Engineer: What is the target?

Analyst: It is LSm8, a U6 snRNA-associated Sm-like protein from the Neocallimastigaceae, and the sequence may be one domain of it. LSm8 belongs to the ring of LSm proteins that binds the end of U6 snRNA.

Target sequence: MANLQDYVDQHISVITNDGRVIIGVLKGYDQATNIILEHSVERIFRPTEGVESSELGLHIIRGDNIAIVGQIDVEEDESIDWSLVQANPILPVNYNLK

Engineer: And where does the binder sit on it?

Analyst: Mostly on strands, at target residues D9, K27, G28, Y29, D30, N34, I35, I36, E38 and I60, with L58 and R62 in loops. It is a greasy patch of I35, I36, L58 and I60 with charged residues around it. The structures here are modelled, and whether a change helps or hurts binding is a computed prediction that no experiment has confirmed.

Engineer: The binder is a nanobody, numbered straight along its chain.

Starting design: EVQLVESGGGLVQAGGSLRLSCVASGIDVEDHGLAWYRQPPGNERDWVATIFDALPAYADSVKGRFTVSRDNAKNTLYLQMNSLEPEDTATYYCWDHDNDIWGQGTLVTVSS

This is the structural model for those sequences.
């Protein structure tokens, strides 16, 4: 497990195994890496429109669904005009199975 | 069917204590992320406390005064509220994060 204690009360970004991008304030975690986020927002990437933000509020992410956790530079994040960002969504981890 | 039923609300003087209960049916409380919210009169619902597995978390406004817990044998979620202030006056709701199901609420009034 990474150093989640350093992220407590900080804004973090979580990418889930099913390809969701969720931003929030880390309020708690356990040894299984289950996490509790406050003021959470999902960023929804779309290839032909700007990023949509969906407020989730308090959100619990189970440790077995976490792919990536990183700290956000809030000033840099706020400087981006997400309405101008167009991109494909992240595919789920098992999407490429044939 | 999932149901959550809150109880234990009432009138209490500032500095007092209350314990709220939320009895669940249709789920096992030990397997779900459960939370307490409150709605002060004329305001939005605000998060109070959450428990998932053995992990509690609290809003800054209640940390140190409120304790969330559960009794798996009774399938019940608790909120112990100590050192109550008039600003804690609200309808308190139990919420199942995993199913997005709310209880009916229990009113807590803290008099000065």
């Amino acid at each position: 497990m990474a150093n989640l204690q350093d992220y407590v009360d900080q804004h973090i970004s979580v990418i889930t195994n099913d390809g969701r991008v969720i931003i929030g304030v880390l309020k708690g975690y356990d040894q299984a890496t289950n996490i509790i986020l406050e003021h959470s927002v999902e960023r929804i990437f779309r290839p032909t429109e700007g990023v949509e933000s969906s407020e989730l509020g308090l959100h619990i992410i189970r440790g077995d669904n976490i792919a990536i956790v990183g700290q956000i530079d809030v000033e840099e994040d706020e400087s981006i005009d997400w309405s101008l960002v167009q991109a494909n969504p992240i595919l789920p981890v098992n999407y490429n199975l044939k | 069917e999932v149901q959550l039923v809150e109880s234990g609300g009432g009138l209490v003087q500032a500095g007092g204590s209350l314990r709220l209960s939320c009895v669940a049916s249709g789920i096992d409380v030990e397997d779900h992320g459960l939370a307490w919210y409150r709605q002060p009169p004329g305001n939005e619902r605000d998060w109070v406390a959450t428990i998932f597995d053995a992990l509690p978390a609290y809003a800054d406004s209640v940390k140190g005064r409120f304790t969330v817990s559960r009794d798996n044998a009774k399938n019940t979620l608790y909120l112990q509220m100590n050192s109550l202030e008039p600003e804690d006056t609200a309808t308190y709701y139990c919420w199942d994060h995993d199913n997005d199901i709310w209880g009916q609420g229990t009113l807590v009034t803290v008099s000065s």

Engineer: What holds it in place at the start?

Analyst: In the model, W47, T50, F52, L55 and A57 supply most of the nonpolar contact. D60 forms a salt bridge with target K27, D98 forms one with target R62, and H97 hydrogen-bonds to target H59 and to the backbone of target I60. Two spots look uncomfortable: D53 lies near target D30, and K63 near target K27, each pairing like charges. This is the first current lead.

Engineer: The first candidate combines D53A in CDR2 with D100K in CDR3. How does it do?

Analyst: It is far less likely to bind, by the model, so the current lead stays. D53 sits near the like-charged target D30, while D100 has no steady target contact. With both changed, the model no longer settles on a placement. Removing the D53 clash might have been expected to help, so the contacts don't explain the result, and the pair can't be separated.

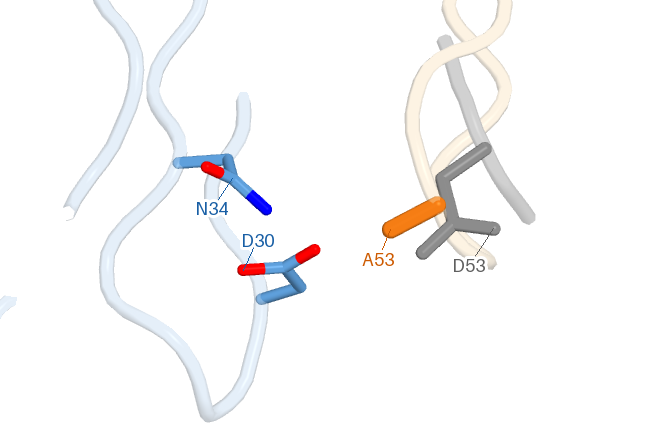
Close-up of D53A, with the old side chain gray, the new one orange and target residues D30 and N34 blue. Only one of the repeated predictions is pictured each time, with dashes for its possible hydrogen bonds; the text follows the consensus of the predictions, so the two can differ.

Engineer: Next, L55H in CDR2 with D98Q in CDR3?

Analyst: By the model, this candidate is also far less likely to bind, and it is dropped. L55 rests against target G28, Y29 and I36, and D98 holds its salt bridge with target R62. Neither replacement has a dependable position. Probably the pair costs both greasy contact and a charge pairing, though which matters more is open.

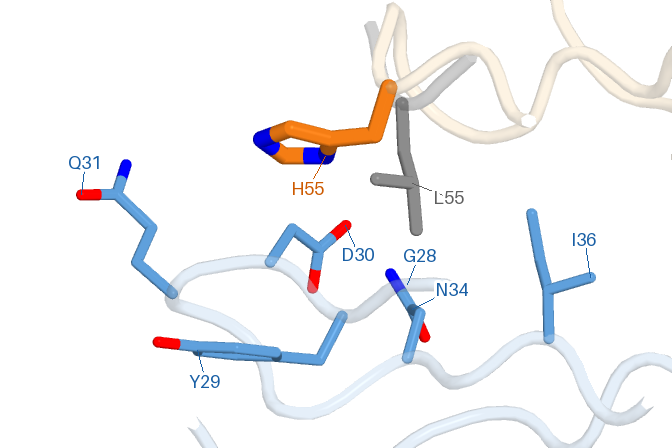
Close-up of L55H laid onto the earlier design's pose, with target residues G28, Y29, D30, Q31, N34 and I36.

Engineer: What about two changes in CDR1, D31E + G33E?

Analyst: Far less likely to bind, the model says, and the lead is unchanged. D31 only grazes target R62 and G33 only grazes target I60, yet the changed pair leaves no trustworthy pose. D31E keeps its charge, so the larger disturbance may be a charged side chain at G33 beside a nonpolar isoleucine. That is an inference, since the two changes come together.

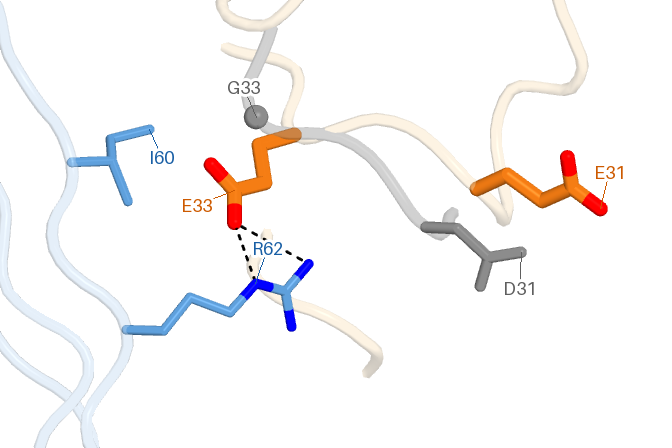
Close-up of G33E and D31E, with target residues I60 and R62.

Engineer: D53 again, this time as D53N, still with D100K?

Analyst: The model rates it far less likely to bind, and the lead stands. Asparagine removes the negative charge near target D30 but stays polar and close in size, and still no reliable placement emerges. D100K is common to both D53 candidates, so it may be the cause, but nothing here isolates it.

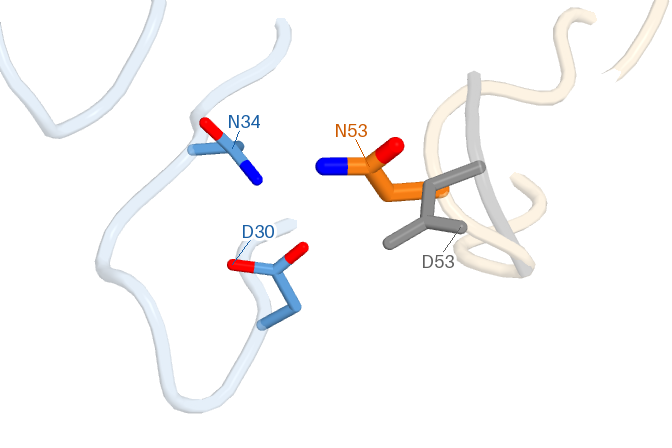
Close-up of D53N, with target residues D30 and N34.

Engineer: Then T50E + Y58W, both in CDR2?

Analyst: That one is far less likely to bind, by the model, and isn't kept. T50 sits against target I36, L58 and I60, whereas Y58 scarcely meets target K27. The changed pair has no settled pose. A likely reason is that T50E brings a charge into a nonpolar patch, but Y58W could contribute.

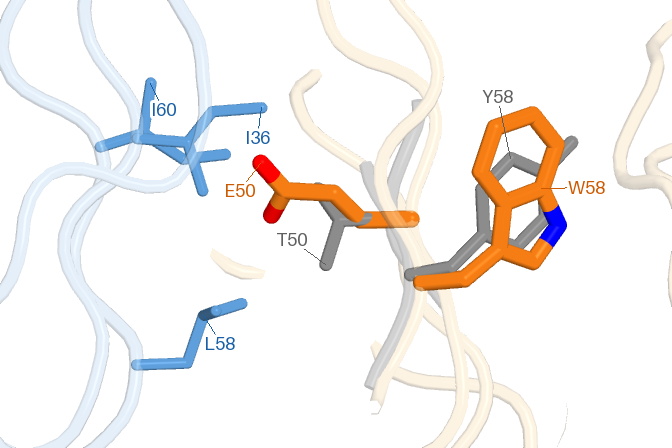
Close-up of T50E and Y58W laid onto the earlier design's pose, with target residues I36, L58 and I60.

Engineer: A single change in CDR3, H97Y?

Analyst: It is less likely to bind, by the model, though the drop is smaller than those so far. The current lead remains. H97 touches target H59 and I60 and hydrogen-bonds to H59 and to the backbone of I60. With tyrosine, the model can't place those contacts with confidence. Perhaps the bulkier ring doesn't fit where the histidine does.

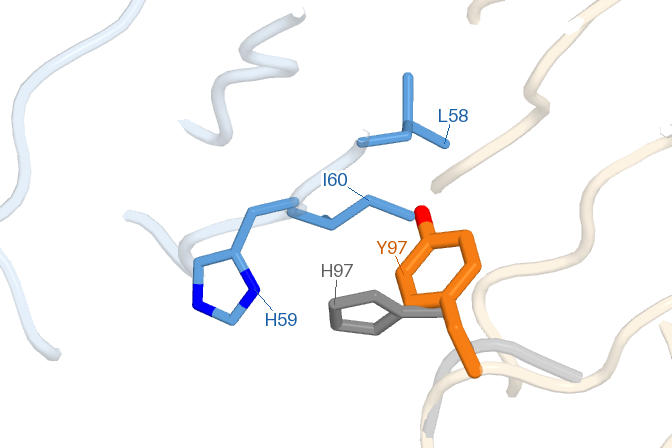
Close-up of H97Y laid onto the earlier design's pose, with target residues L58, H59 and I60.

Engineer: H32D, in CDR1?

Analyst: About as likely to bind as the current lead, by the model, so it isn't carried forward. Position 32 has no steady target contact before or after, which fits the small effect. Elsewhere, A57 gains contact with target K27, and D60 comes near the like-charged target D9.

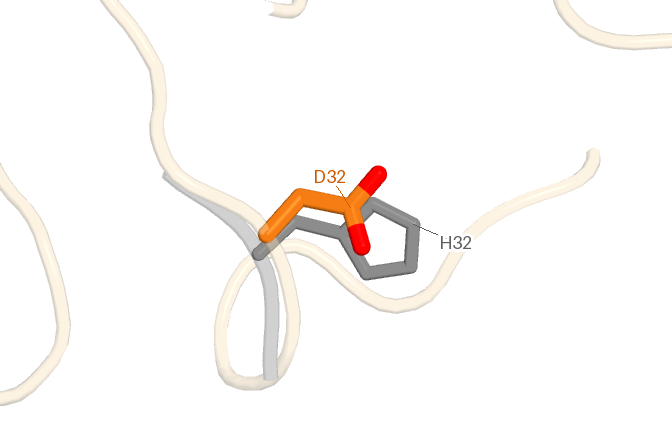
Close-up of H32D, with no target residue close enough to be drawn.

Engineer: Y58N in CDR2 with D98R in CDR3?

Analyst: The model makes this far less likely to bind, and the lead holds. Y58 has only slight contact with target K27, but D98 pairs with target R62. No confident arrangement survives the two changes. D98R would set positive against positive at R62, a plausible reason, though Y58N isn't ruled out.

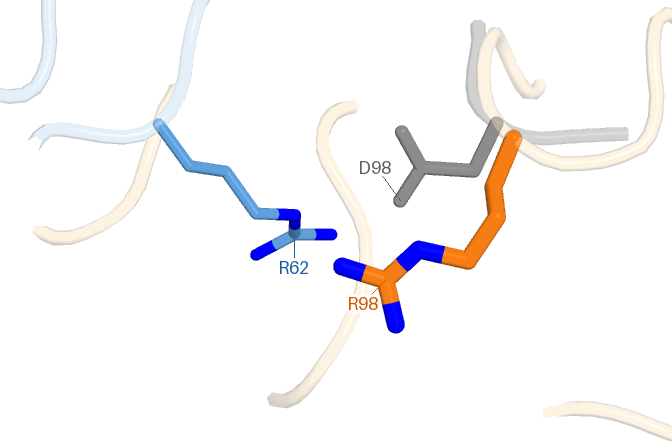
Close-up of D98R laid onto the earlier design's pose, with target residue R62.

Engineer: G33W alone, in CDR1?

Analyst: Far less likely to bind, by the model, and here a single change is responsible. G33 has only a glancing contact with target I60, and with tryptophan the pose is lost. Glycine is the smallest residue and tryptophan the largest, so crowding is the likely problem.

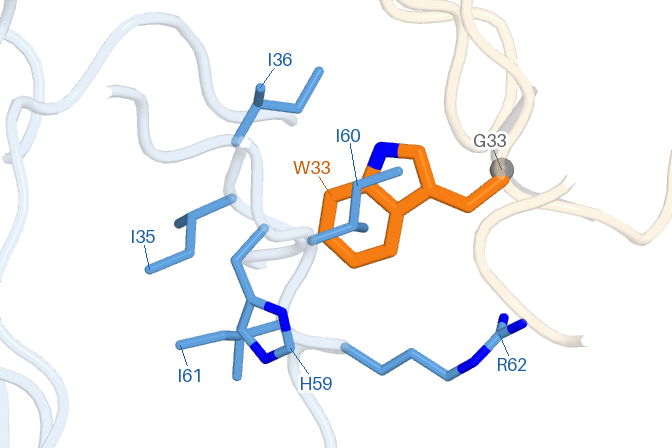
Close-up of G33W laid onto the earlier design's pose, with target residues I35, I36, H59, I60, I61 and R62.

Engineer: H32D returns, now joined by P56T in CDR2?

Analyst: This candidate is more likely to bind, by the model, and it becomes the current lead. Neither changed residue has steady contact with the target. Instead, the neighboring L55 gains target N34 and I35, while A57 loses target I36. H32D alone made little difference, so P56T, or the two together, seems to matter. The contacts don't show how.

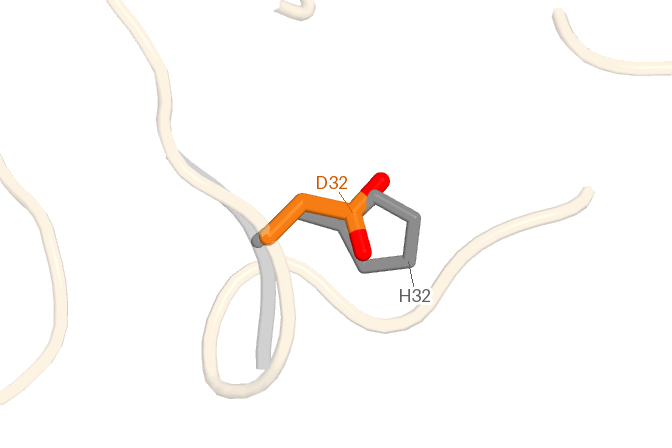
Close-up of H32D, with no target residue close enough to be drawn.

Engineer: On that new lead, D98W in CDR3?

Analyst: Again more likely to bind, by the model, so the lead now carries H32D, P56T and D98W. In the previous lead, D98 no longer had a steady target contact, so no salt bridge was being given up. W98 rests on target I60, a reasonable match of greasy surfaces. Y37 also gains target L58, D53 hydrogen-bonds to target N34, and the backbone of A54 hydrogen-bonds to target D30. In exchange, T50 loses L58, L55 loses G28, and H97 loses its hydrogen bond to H59.

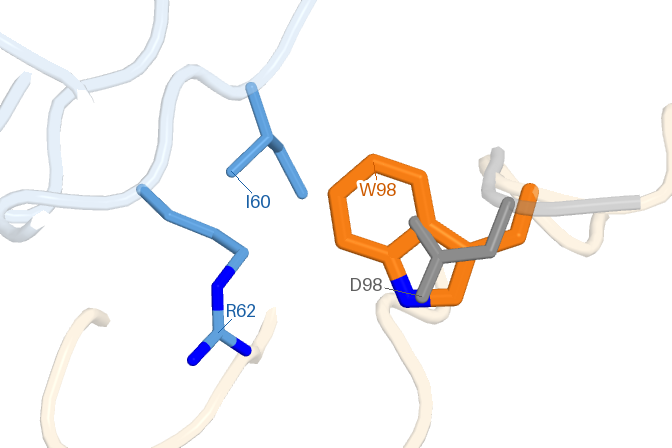
Close-up of D98W, with target residues I60 and R62.

Engineer: L55W, in CDR2?

Analyst: It is far less likely to bind, by the model, and the current lead is kept. L55 now touches target Y29, D30, N34, I35 and I36, and its backbone hydrogen-bonds to D30. W55 reaches only target K27 and I36, and the whole pose shifts. W47 and T50 pick up some new contacts, but Y37 loses target L58 and T50 loses target I36. Tryptophan is probably too large for leucine's place.

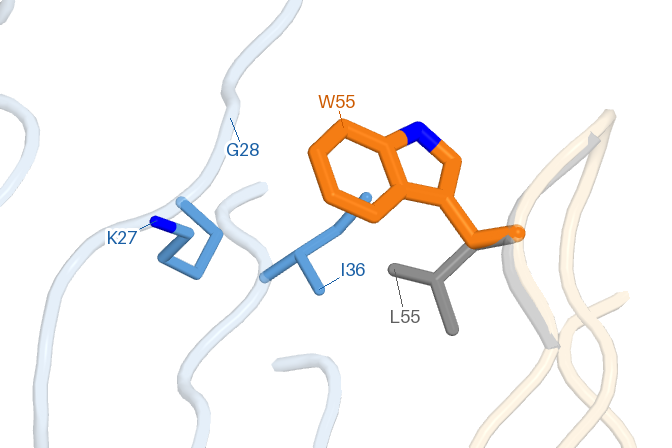
Close-up of L55W, with the old binder laid onto the new pose and target residues K27, G28 and I36.

Engineer: Next door, A54G?

Analyst: Less likely to bind, the model predicts, so A54 stays. A54 touches target D30 and hydrogen-bonds to it through its backbone; G54 has no steady contact. The hydrogen bonds from D53 to target N34 and from the backbone of L55 to target D30 disappear too, despite new contacts from L55 and A57. Glycine's extra flexibility may loosen this stretch.

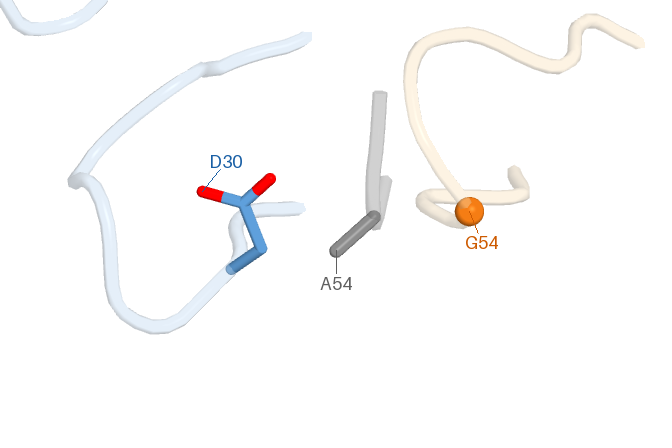
Close-up of A54G, with target residue D30.

Engineer: L55F, then, a smaller ring than tryptophan?

Analyst: Still far less likely to bind, by the model, and the lead doesn't move. Phenylalanine is nonpolar like leucine, yet the model finds no dependable pose. Shape may therefore matter here as well as greasiness, with a flat ring replacing leucine's branched chain.

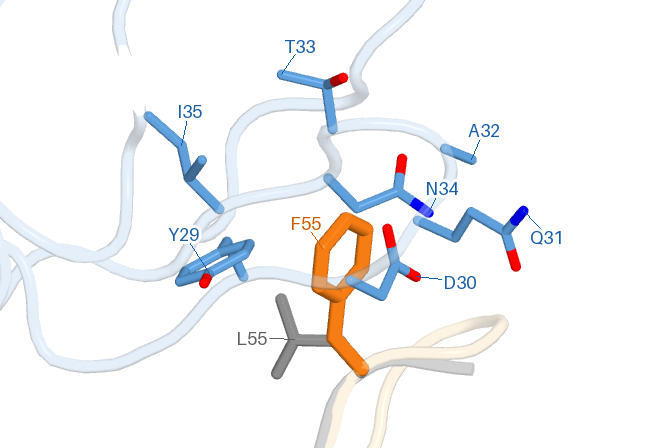
Close-up of L55F laid onto the earlier design's pose, with target residues Y29, D30, Q31, A32, T33, N34 and I35.

Engineer: F52S in CDR2 together with H97K in CDR3?

Analyst: By the model, far less likely to bind, so neither change is kept. F52 covers target N34, I60 and R62, and H97 touches target L58 and I60. Both contacts lose their confident placement. Serine is small and polar and lysine is charged, so the pair probably gives up nonpolar contact, in shares that can't be divided.

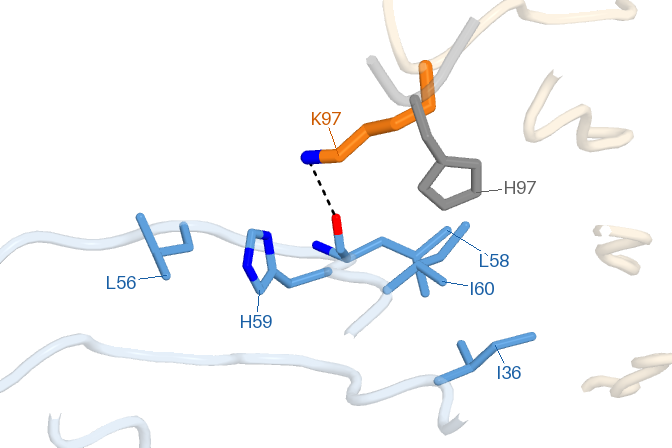
Close-up of H97K, with target residues I36, L56, L58, H59 and I60.

Engineer: And T50N + F52S, both in CDR2?

Analyst: Far less likely to bind, by the model, and the lead is retained. T50 touches target I36, and F52 lies on N34, I60 and R62. Neither new side chain is placed reliably. Losing the large F52 ring is a likely cause, but T50N may add to it.

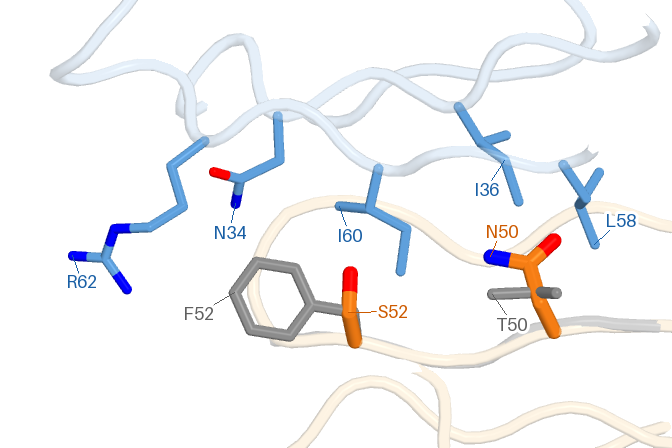
Close-up of F52S and T50N laid onto the earlier design's pose, with target residues N34, I36, L58, I60 and R62.

Engineer: So which design finishes on top?

Analyst: The one with H32D, P56T and D98W. It is far more likely to bind than the starting design, by the model, and its predicted interface is moderately confident.

Final design: EVQLVESGGGLVQAGGSLRLSCVASGIDVEDDGLAWYRQPPGNERDWVATIFDALTAYADSVKGRFTVSRDNAKNTLYLQMNSLEPEDTATYYCWDHWNDIWGQGTLVTVSS

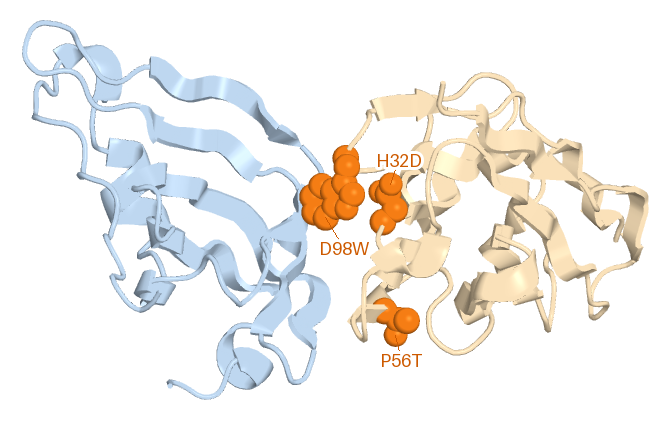
The whole final complex, with the target pale blue, the binder pale orange and the side chains that differ from the start shown as orange spheres.

Engineer: What does this target want from a binder?

Analyst: The predictions favor a nonpolar surface over target I35, I36, L58 and I60, made mainly by Y37, W47, F52, L55 and W98. L55 has the clearest preference: tryptophan and phenylalanine each fail there alone, and histidine fails in a pair. Keep leucine.

Engineer: And the other positions?

Analyst: F52 should probably stay large and aromatic, though serine was only tried alongside other changes. T50 looks best left small and uncharged, with the same doubt. H97 is favored over tyrosine, and probably over lysine. A54 is favored over glycine, and G33 should stay small, since tryptophan alone spoils the pose. At position 98, tryptophan suits the later lead, where the aspartate had already lost its steady contact; glutamine and arginine failed only in pairs, on the starting design.

Engineer: What about charge?

Analyst: D60 keeps a salt bridge with target K27, so it is worth preserving, although no change tests it. D53 still sits near the like-charged target D30, but it also hydrogen-bonds to target N34, and both attempts to replace it included D100K. The predictions give no reason to remove it. They also suggest that residues away from the contact, such as position 56, can matter, even when the contacts don't say why.